A largely helical surface that mixes nonpolar side chains with charged and polar ones poses a chemical problem: a binder must cover the greasy patches without stripping water from polar groups it cannot pair with. Here that surface belongs to an EthD domain-containing protein from Pseudonocardiaceae, and the binder is an antibody Fv. The structures, and every verdict on whether an edit strengthens, weakens or maintains binding, come from computation rather than measurement.

Target sequence: MYKWNEFLTRRADFTPEQFSEYWTNVHAPLVMSVPGVRKHAIRYVQQHNTGLVPEGVPAAPYDGVVEVWFESMETFQAIADSENWDAALKDVDNFADTSKTVVLITTEEVVYEQ

Starting design: VH: QVQLQESGPGLVKPSETLSLTCTVSGGSIKSSGHLWGWIRQPPGKGLEWIGSILPSGITLYNPSLKSRVTISVDTSKNQFSLKMNSMTAADTAVYYCARHLFFDPDDEDSAGGWSLDYWGQGTLVTVSS VL: QSALTQPPSVSGAPGQRVAISCTGSSANVGEYTAVHWYQQLPRTAPKLLIYGANKRPSGVPDRFSGSQSGTSASLVITGLQPEDEADYFCQSFDLSNLVNVFGTGTKVTVL

Folding the sequences together gives this model.
């Protein structure tokens, strides 16, 4: 099982509130319209930066993190081959600076759980 | 109860700019889970979405009208507005303001997004010399 | 442009059942692109009748019902009454073009 971690920076002319508003209310429904997303994404989460940073800790230069759990790279390819995928990718430019987008694909090891 | 009321001129000359305002009462324009939209209906014809605005000022426009439409919001007055440039006789219509529901991440309510649950009474705008 | 097709008219006698179809595409009629329905009485603003394919707002009689399958939706009126004589519009959001689209409209006539 893999996790897609995509780090987003808002458009220069957007406030954090405008970024979060568009992302959740306009972009998320478009992503959910992609036939492969509902079928193959195990979990889809938007992480919205609160702006809260402990004293002495450098702030991350990102406004949000896209988190998607999926089973295999084959299932990811099936999502990317789906109808509406290109429209979903293109829409990211409407609320984020895609020149600053970075991705980290991870596997998980649970070290502790309450 | 939320109510919407359109205001503005009923007569516009060809090539001039239409300016309409919608006043929201019985609720806040900043209320969570809503967008604010403009829709028009030529006499005896169907409905056409013009565009909508989020409380933060983000707009979505009908691509067919985008080049000549501006929607704005004034949260301090609880109002949102429509400007449409270069009016022609084909733009003669009843203009409505309305409230949209946002996408709700709850499965039961997620299907209700973009529905228009409150409408103004409408105002007829005639384009004539 | 309208992307949703409706019959131009349907009719029925009082007490009868009428159905109105609304046909779209996978981009504008589906699980996250559900169809909403509006009733427009003569010379009045549209009123939300059904949302999310099949849900009734408070105050809408249960003789109005909606359903959706594939790229089509249906509004059904049972126990047709004279006051149901109106225009009916479907509407959805086209996620590919980011545009709200209305159906072509259906006039319901009570005979």
């Amino acid at each position: 099982m893999y996790k897609w971690n995509e780090f987003l920076t808002r458009r220069a002319d957007f406030t954090p509130e405008q970024f979060s508003e568009y992302w959740t209310n306009v972009h998320a429904p478009l992503v959910m319209s992609v036939p492969g997303v509902r079928k193959h994404a195990i979990r889809y989460v938007q992480q919205h930066n609160t702006g809260l940073v402990p004293e002495g800790v450098p702030a991350a230069p990102y406004d949000g993190v896209v988190e998607v759990w999926f089973e295999s790279m084959e299932t990811f390819q099936a999502i990317a081959d789906s109808e509406n995928w290109d429209a979903a990718l293109k829409d990211v430019d409407n609320f984020a600076d895609t020149s600053k987008t970075v991705v980290l694909i991870t596997t998980e090891e649970v070290v502790y759980e309450q | 109860q939320v109510q919407l009321q359109e205001s503005g001129p009923g007569l516009v000359k060809p090539s001039e700019t239409l300016s309409l305002t919608c006043t929201v009462s019985g609720g806040s324009i900043k209320s969570s889970g809503h967008l604010w939209g403009w829709i028009r209906q030529p006499p005896g014809k169907g409905l056409e979405w013009i565009g909508s605005i989020l409380p933060s000022g983000i707009t979505l426009y009908n691509p067919s009208l985008k080049s000549r439409v501006t929607i704005s919001v004034d949260t301090s007055k609880n109002q949102f507005s429509l400007k449409m440039n270069s009016m022609t006789a084909a733009d003669t219509a009843v203009y409505y303001c309305a409230r949209h529901l946002f996408f709700d991440p709850d499965d039961e309510d997620s299907a209700g997004g973009w529905s228009l649950d409150y409408w103004g009474q409408g105002t007829l705008v005639t384009v004539s010399s | 442009q309208s992307a949703l097709t409706q019959p131009p008219s349907v009719s029925g006698a009082p007490g009868q059942r009428v159905a109105i179809s609304c046909t779209g595409s996978s981009a504008n009629v589906g699980e996250y692109t559900a169809v909403h329905w509006y009733q427009q009485l003569p010379r009045t603003a549209p009123k939300l009748l059904i949302y999310g394919a099949n849900k009734r707002p408070s105050g809408v009689p249960d003789r109005f019902s909606g359903s959706q399958s594939g790229t089509s939706a249906s509004l059904v009126i049972t126990g047709l009454q004279p006051e149901d004589e109106a225009d009916y519009f479907c509407q959805s959001f086209d996620l590919s073009n980011l545009v709200n689209v209305f159906g072509t409209g259906t006039k319901v006539t009570v005979l």

HC and LC mark residues of the antibody's heavy and light chains, and unprefixed residues belong to the target. Numbering is sequential along each chain and follows no antibody scheme.

## HC 55, HC 60 and LC 95

In the starting design, HC Pro55 grazes Glu21, HC Leu60 rests on Val26, and LC Leu95 meets Leu30 and Ser33. What happens with glutamate, phenylalanine and isoleucine in their respective places?

The combination is predicted to be severely damaging, so the start remains the running best. No reliable bound arrangement emerges, and the blame cannot be assigned to any one edit.

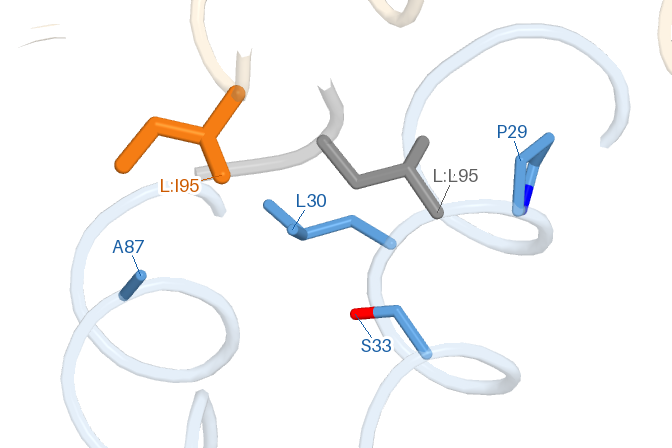
Isoleucine (orange) in place of LC Leu95 (gray), with the target's Pro29, Leu30, Ser33 and Ala87 in blue. The close-ups each come from a single predicted structure, whose polar contacts are dashed; only those that persist from model to model count as bonds in the text.

## LC 95

How does a mutant fare with only tyrosine in place of LC Leu95, against Leu30 and Ser33?

This edit is predicted to be tolerated, with no clear change, and is not kept. Tyrosine retains those partners and adds Pro29, suggesting room for a ring but little reward for one.

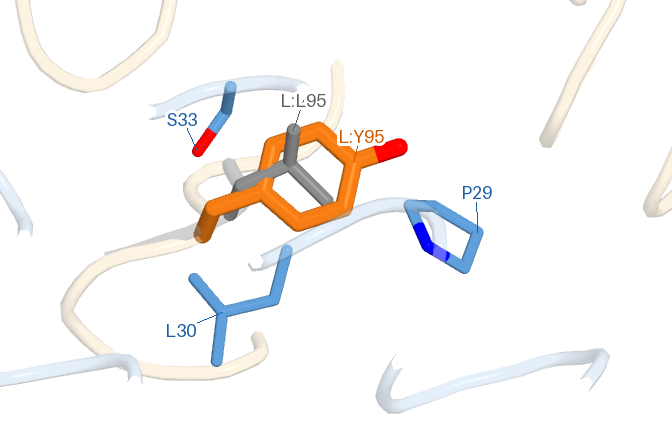
Tyrosine in place of LC Leu95, near Pro29, Leu30 and Ser33.

## HC 60

HC Leu60, in CDR-H2, lies against Val26. What does arginine do in its place?

It is predicted to be severely damaging and is dropped. The complex cannot be modelled with confidence, but a charged group is plausibly a poor cover for nonpolar valine.

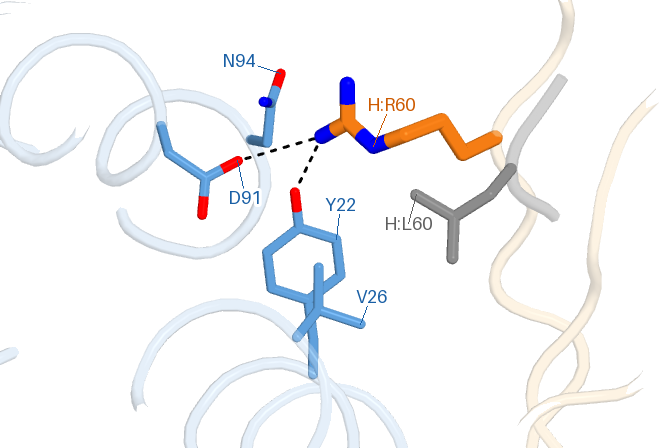
Arginine in place of HC Leu60, with Tyr22, Val26, Asp91 and Asn94.

## HC 102

The ring of HC Phe102, in CDR-H3, presses on Asn25. What follows from glycine in its place?

The edit is predicted to be strongly advantageous, and this mutant becomes the running best. Glycine makes no lasting target contact, while HC Leu54 gains Tyr22. Removing a bulky ring from beside a polar amide may let CDR-H2 settle closer, and glycine's backbone freedom could also help.

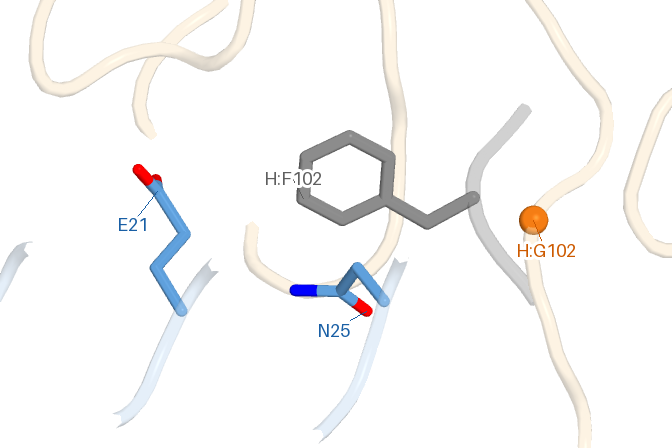
Glycine in place of HC Phe102, near Glu21 and Asn25.

## LC 33

LC Thr33, in CDR-L1, only brushes the target's Ser33 and Asn84. What is the effect of isoleucine in its place?

Isoleucine is predicted to be advantageous and joins HC Gly102 in the running best. Its own contacts stay faint, but LC Tyr32 gains a backbone hydrogen bond to Ser33, while HC Leu54 loses Tyr22. The benefit may be indirect, through the way the loop sits.

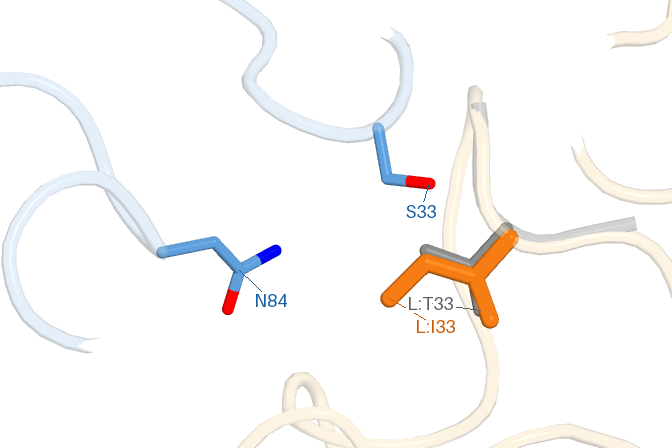
Isoleucine in place of LC Thr33, near the target's Ser33 and Asn84.

## HC 102, 103 and 110

HC Gly102 has no regular partner, HC Phe103 covers Pro29, and HC Ser110 touches Met32. What about tyrosines in place of the first two and asparagine in place of the third?

Together they are predicted to be damaging, and none is kept. HC Tyr102 skims Asn25, HC Tyr103 adds Met32, and HC Asn110 loses it. Restoring a ring at HC 102 may undo the earlier gain, though that edit is not isolated here.

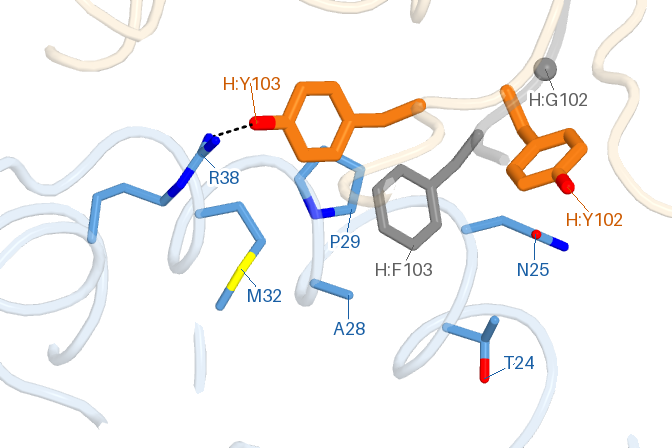
Tyrosines in place of HC Gly102 and HC Phe103, with Asn25, Pro29 and Met32.

## HC 103

What comes of tryptophan in place of HC Phe103, over Pro29?

The larger ring is predicted to be tolerated, leaving the running best unchanged. It spreads over Ala28, Pro29 and Met32, so wider contact need not mean tighter predicted binding.

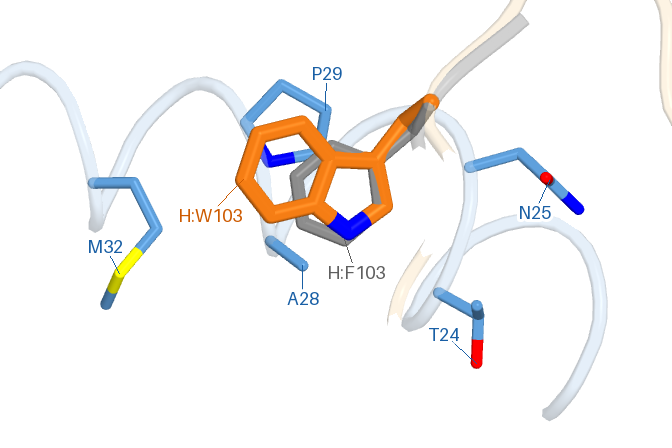
Tryptophan in place of HC Phe103, near Ala28, Pro29 and Met32.

## HC 54, 56 and 60

HC Leu54 leans on Glu21, HC Ser56 hydrogen-bonds with Gln18 and Glu21, and HC Leu60 covers Val26. How do glycine, phenylalanine and tyrosine fare in their respective places?

This set is predicted to be severely damaging and is discarded. HC Gly54 hardly reaches Glu21. HC Phe56 meets Glu17 and keeps the backbone bond to Gln18 but loses the bonds to Glu21, while HC Tyr60 stays on Val26. Elsewhere, HC Ile58 leaves Tyr22 and LC Tyr32 leaves Ser33. A disrupted fit around Glu21 is a likely contributor.

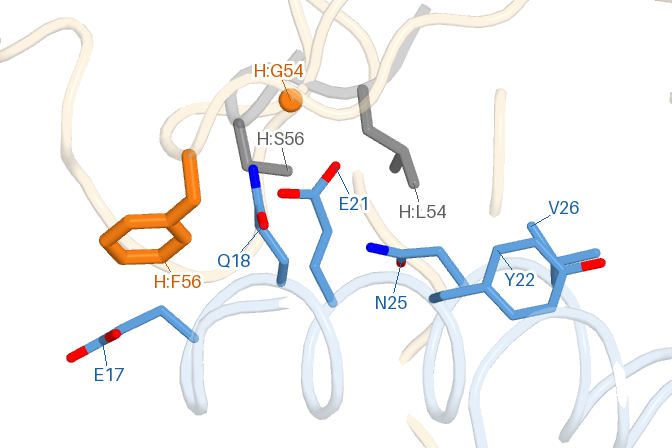
Glycine in place of HC Leu54 and phenylalanine in place of HC Ser56, with Glu17, Gln18 and Glu21.

## HC 54

What happens with just phenylalanine in place of HC Leu54, beside Glu21?

Although still hydrophobic, the replacement is predicted to be severely damaging, and leucine stays. The ring reaches Glu21, Asn25 and Val26, but HC Ile58 loses Tyr22, HC Leu60 loses Val26, and LC Tyr32 loses its bond to Ser33. It seems to gain contacts by displacing its neighbors.

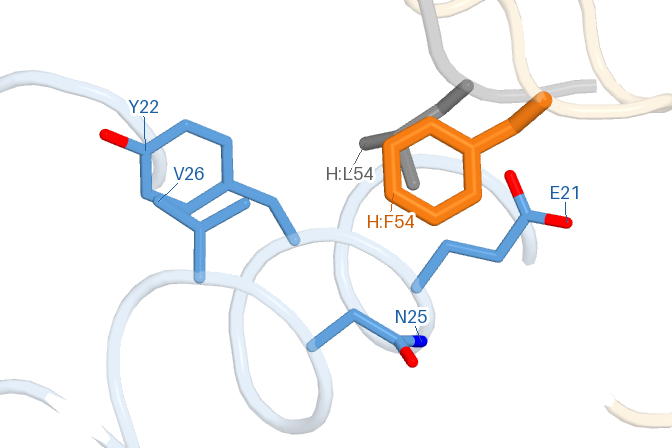
Phenylalanine in place of HC Leu54, near Glu21, Tyr22, Asn25 and Val26.

## HC 35

HC Leu35, in CDR-H1, is just within reach of Asn25 and Val26. What does tyrosine do in its place?

This mutant is set aside because the edit is predicted to be damaging. Tyrosine lies against Asn25 and hydrogen-bonds to its backbone, yet Ser33 loses its bond with LC Tyr32 and its contact with LC Leu95. The added bulk may tilt the light chain away.

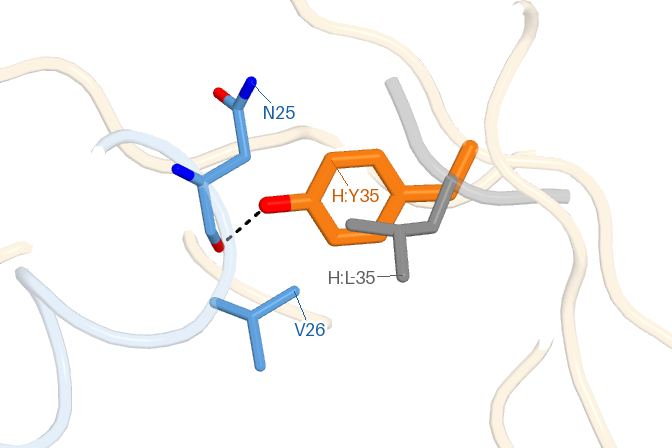
Tyrosine in place of HC Leu35, near Asn25 and Val26.

## HC 108

HC Glu108 makes glancing contact with Arg38. How does isoleucine fare in its place?

Removing the charge is predicted to be tolerated, and the running best stands. Isoleucine and HC Phe103 both pick up Met32, and HC Asp109 forms a salt bridge with Arg38, perhaps compensating for the lost acid.

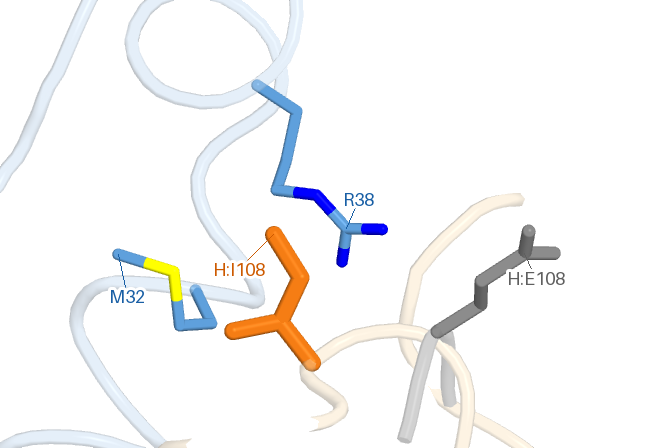
Isoleucine in place of HC Glu108, near Met32 and Arg38.

## Histidine at HC 54

HC Leu54 sits against acidic Glu21. What results from histidine in its place?

Histidine is predicted to be severely damaging and is not adopted. It touches and hydrogen-bonds to Glu21, but HC Ser56 loses a bond to that residue, and the light chain loses contacts with Ser33. The new bond apparently replaces an existing one, with a ring that fits less well than leucine.

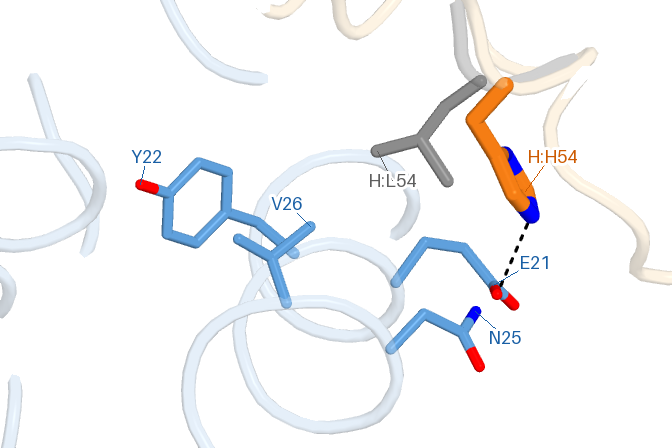
Histidine in place of HC Leu54, near Glu21, Tyr22, Asn25 and Val26.

## Another set at HC 54, 56 and 60

What about phenylalanine in place of HC Leu54, glycine in place of HC Ser56 and arginine in place of HC Leu60, residues that between them engage Gln18, Glu21 and Val26?

The trio is predicted to be severely damaging and goes no further. There is no trustworthy complex to inspect, but the phenylalanine and arginine each fare badly alone, so glycine need not be at fault.

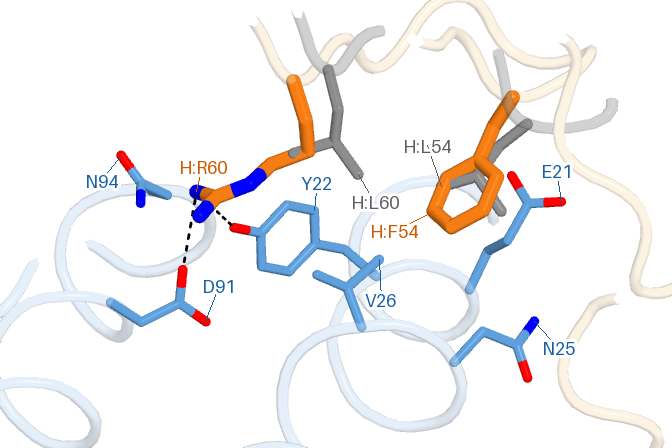
Phenylalanine in place of HC Leu54 and arginine in place of HC Leu60, with Glu21, Val26 and Asp91.

## HC 103, LC 33 and LC 55

HC Phe103 covers Pro29, LC Ile33 brushes Ser33 and Asn84, and LC Lys55 has no steady partner. What follows from tyrosine, aspartate and glutamine in their respective places?

These edits are predicted to be damaging, so the running best holds. HC Tyr103 adds Ala28 and Met32, neither new light-chain residue engages the target, and LC Tyr32 loses its bond to Ser33. Aspartate may unsettle CDR-L1, although its effect cannot be separated from the others.

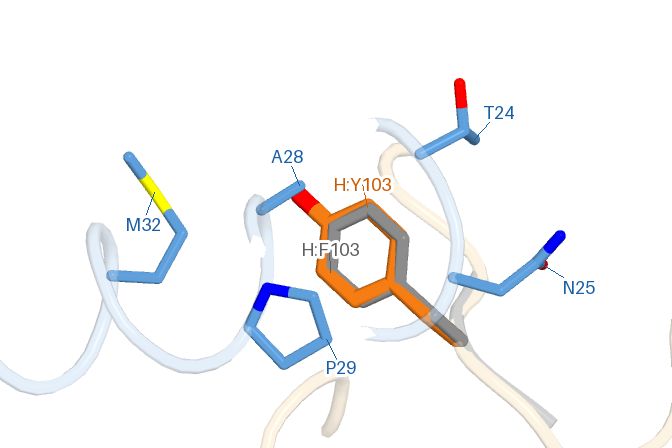
Tyrosine in place of HC Phe103, near Ala28, Pro29 and Met32.

## HC 58, HC 114 and LC 95

HC Ile58 nestles against Phe14, Gln18 and Tyr22, HC Trp114 touches Val26, and LC Leu95 meets Leu30, Ser33 and Asn84. How do valine, phenylalanine and valine fare in their respective places?

The smaller side chains are together predicted to be advantageous, and all enter the running best. HC Val58 keeps the same partners, HC Phe114 shifts to Pro29, and LC Val95 retains Leu30 and Asn84. HC Leu54 regains Tyr22 and HC Phe103 adds Met32. Trimming may allow closer seating, though no single edit can be credited. LC Tyr32 loses its backbone bond to Ser33, which is evidently dispensable.

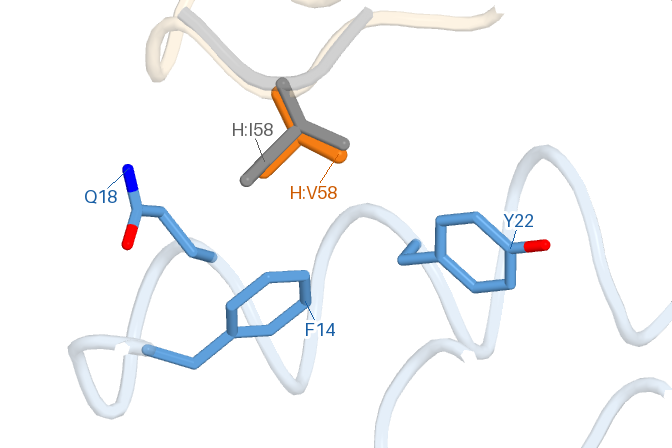
Valine in place of HC Ile58, near Phe14, Gln18 and Tyr22.

## LC 32

LC Tyr32 lies across Ser33, Pro35 and Arg38. What does tryptophan do in its place?

It is predicted to be tolerated, making little difference, and tyrosine stays. The partners are identical, suggesting that either aromatic face serves.

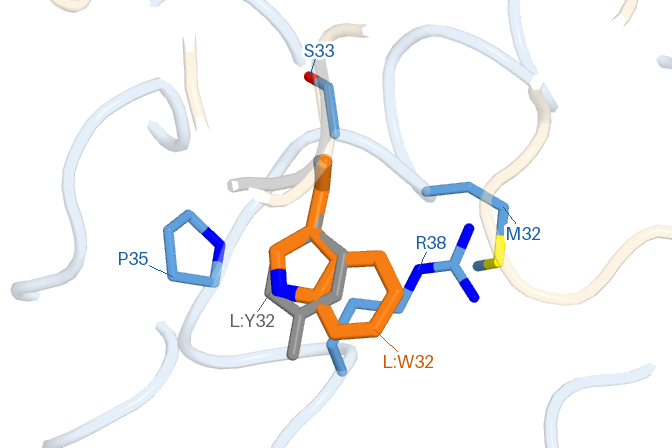
Tryptophan in place of LC Tyr32, near Ser33, Pro35 and Arg38.

## HC 54 beside HC Val58

HC Leu54 now touches Glu21, Tyr22 and Asn25. With the interface trimmed, what is the effect of phenylalanine in its place?

Here too it is predicted to be severely damaging, and leucine is retained. The ring meets Glu21, Asn25 and Val26 but misses Tyr22. The same result in both backgrounds points to a preference for leucine's shape.

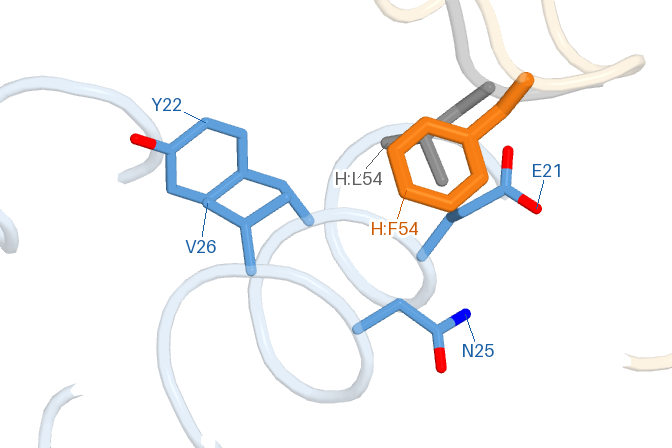
Phenylalanine in place of HC Leu54, with Glu21, Tyr22, Asn25 and Val26.

## What the target wants

The best design overall carries HC Val58, HC Gly102, HC Phe114, LC Ile33 and LC Val95. Together these edits are predicted to be strongly advantageous over the start, and the interface is modelled with confidence.

Final design: VH: QVQLQESGPGLVKPSETLSLTCTVSGGSIKSSGHLWGWIRQPPGKGLEWIGSILPSGVTLYNPSLKSRVTISVDTSKNQFSLKMNSMTAADTAVYYCARHLGFDPDDEDSAGGFSLDYWGQGTLVTVSS VL: QSALTQPPSVSGAPGQRVAISCTGSSANVGEYIAVHWYQQLPRTAPKLLIYGANKRPSGVPDRFSGSQSGTSASLVITGLQPEDEADYFCQSFDVSNLVNVFGTGTKVTVL

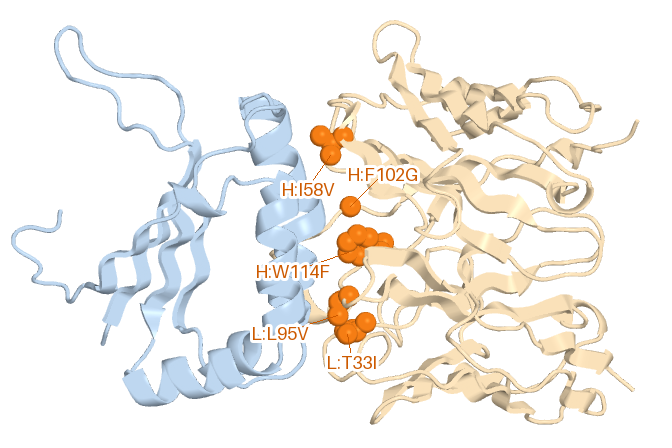
The final complex, with the target pale blue, the binder pale orange and side chains that differ from the start as orange spheres.

The predictions favor a compact CDR-H2: leucine at HC 54 against Glu21, Tyr22 and Asn25, serine at HC 56 hydrogen-bonding with Gln18 and Glu21, a branched aliphatic residue at HC 58 against Phe14 and Tyr22, and leucine at HC 60 over Val26. In CDR-H3 they favor glycine at HC 102, with aromatic rings at HC 103 and HC 114 around Pro29.

On the light chain, the favored design has an aromatic at LC 32 across Pro35 and Arg38, isoleucine at LC 33, and LC Ser26 hydrogen-bonded to Glu83. LC Phe93, LC Val95 and LC Leu98 give Leu30 a nonpolar cover.

The predictions disfavor rings at HC 54 and HC 102, tyrosine at HC 35 and arginine at HC 60. Larger aromatics at HC 103, LC 32 and LC 95 bring no expected gain. On this surface, an added contact is best judged by what it displaces elsewhere.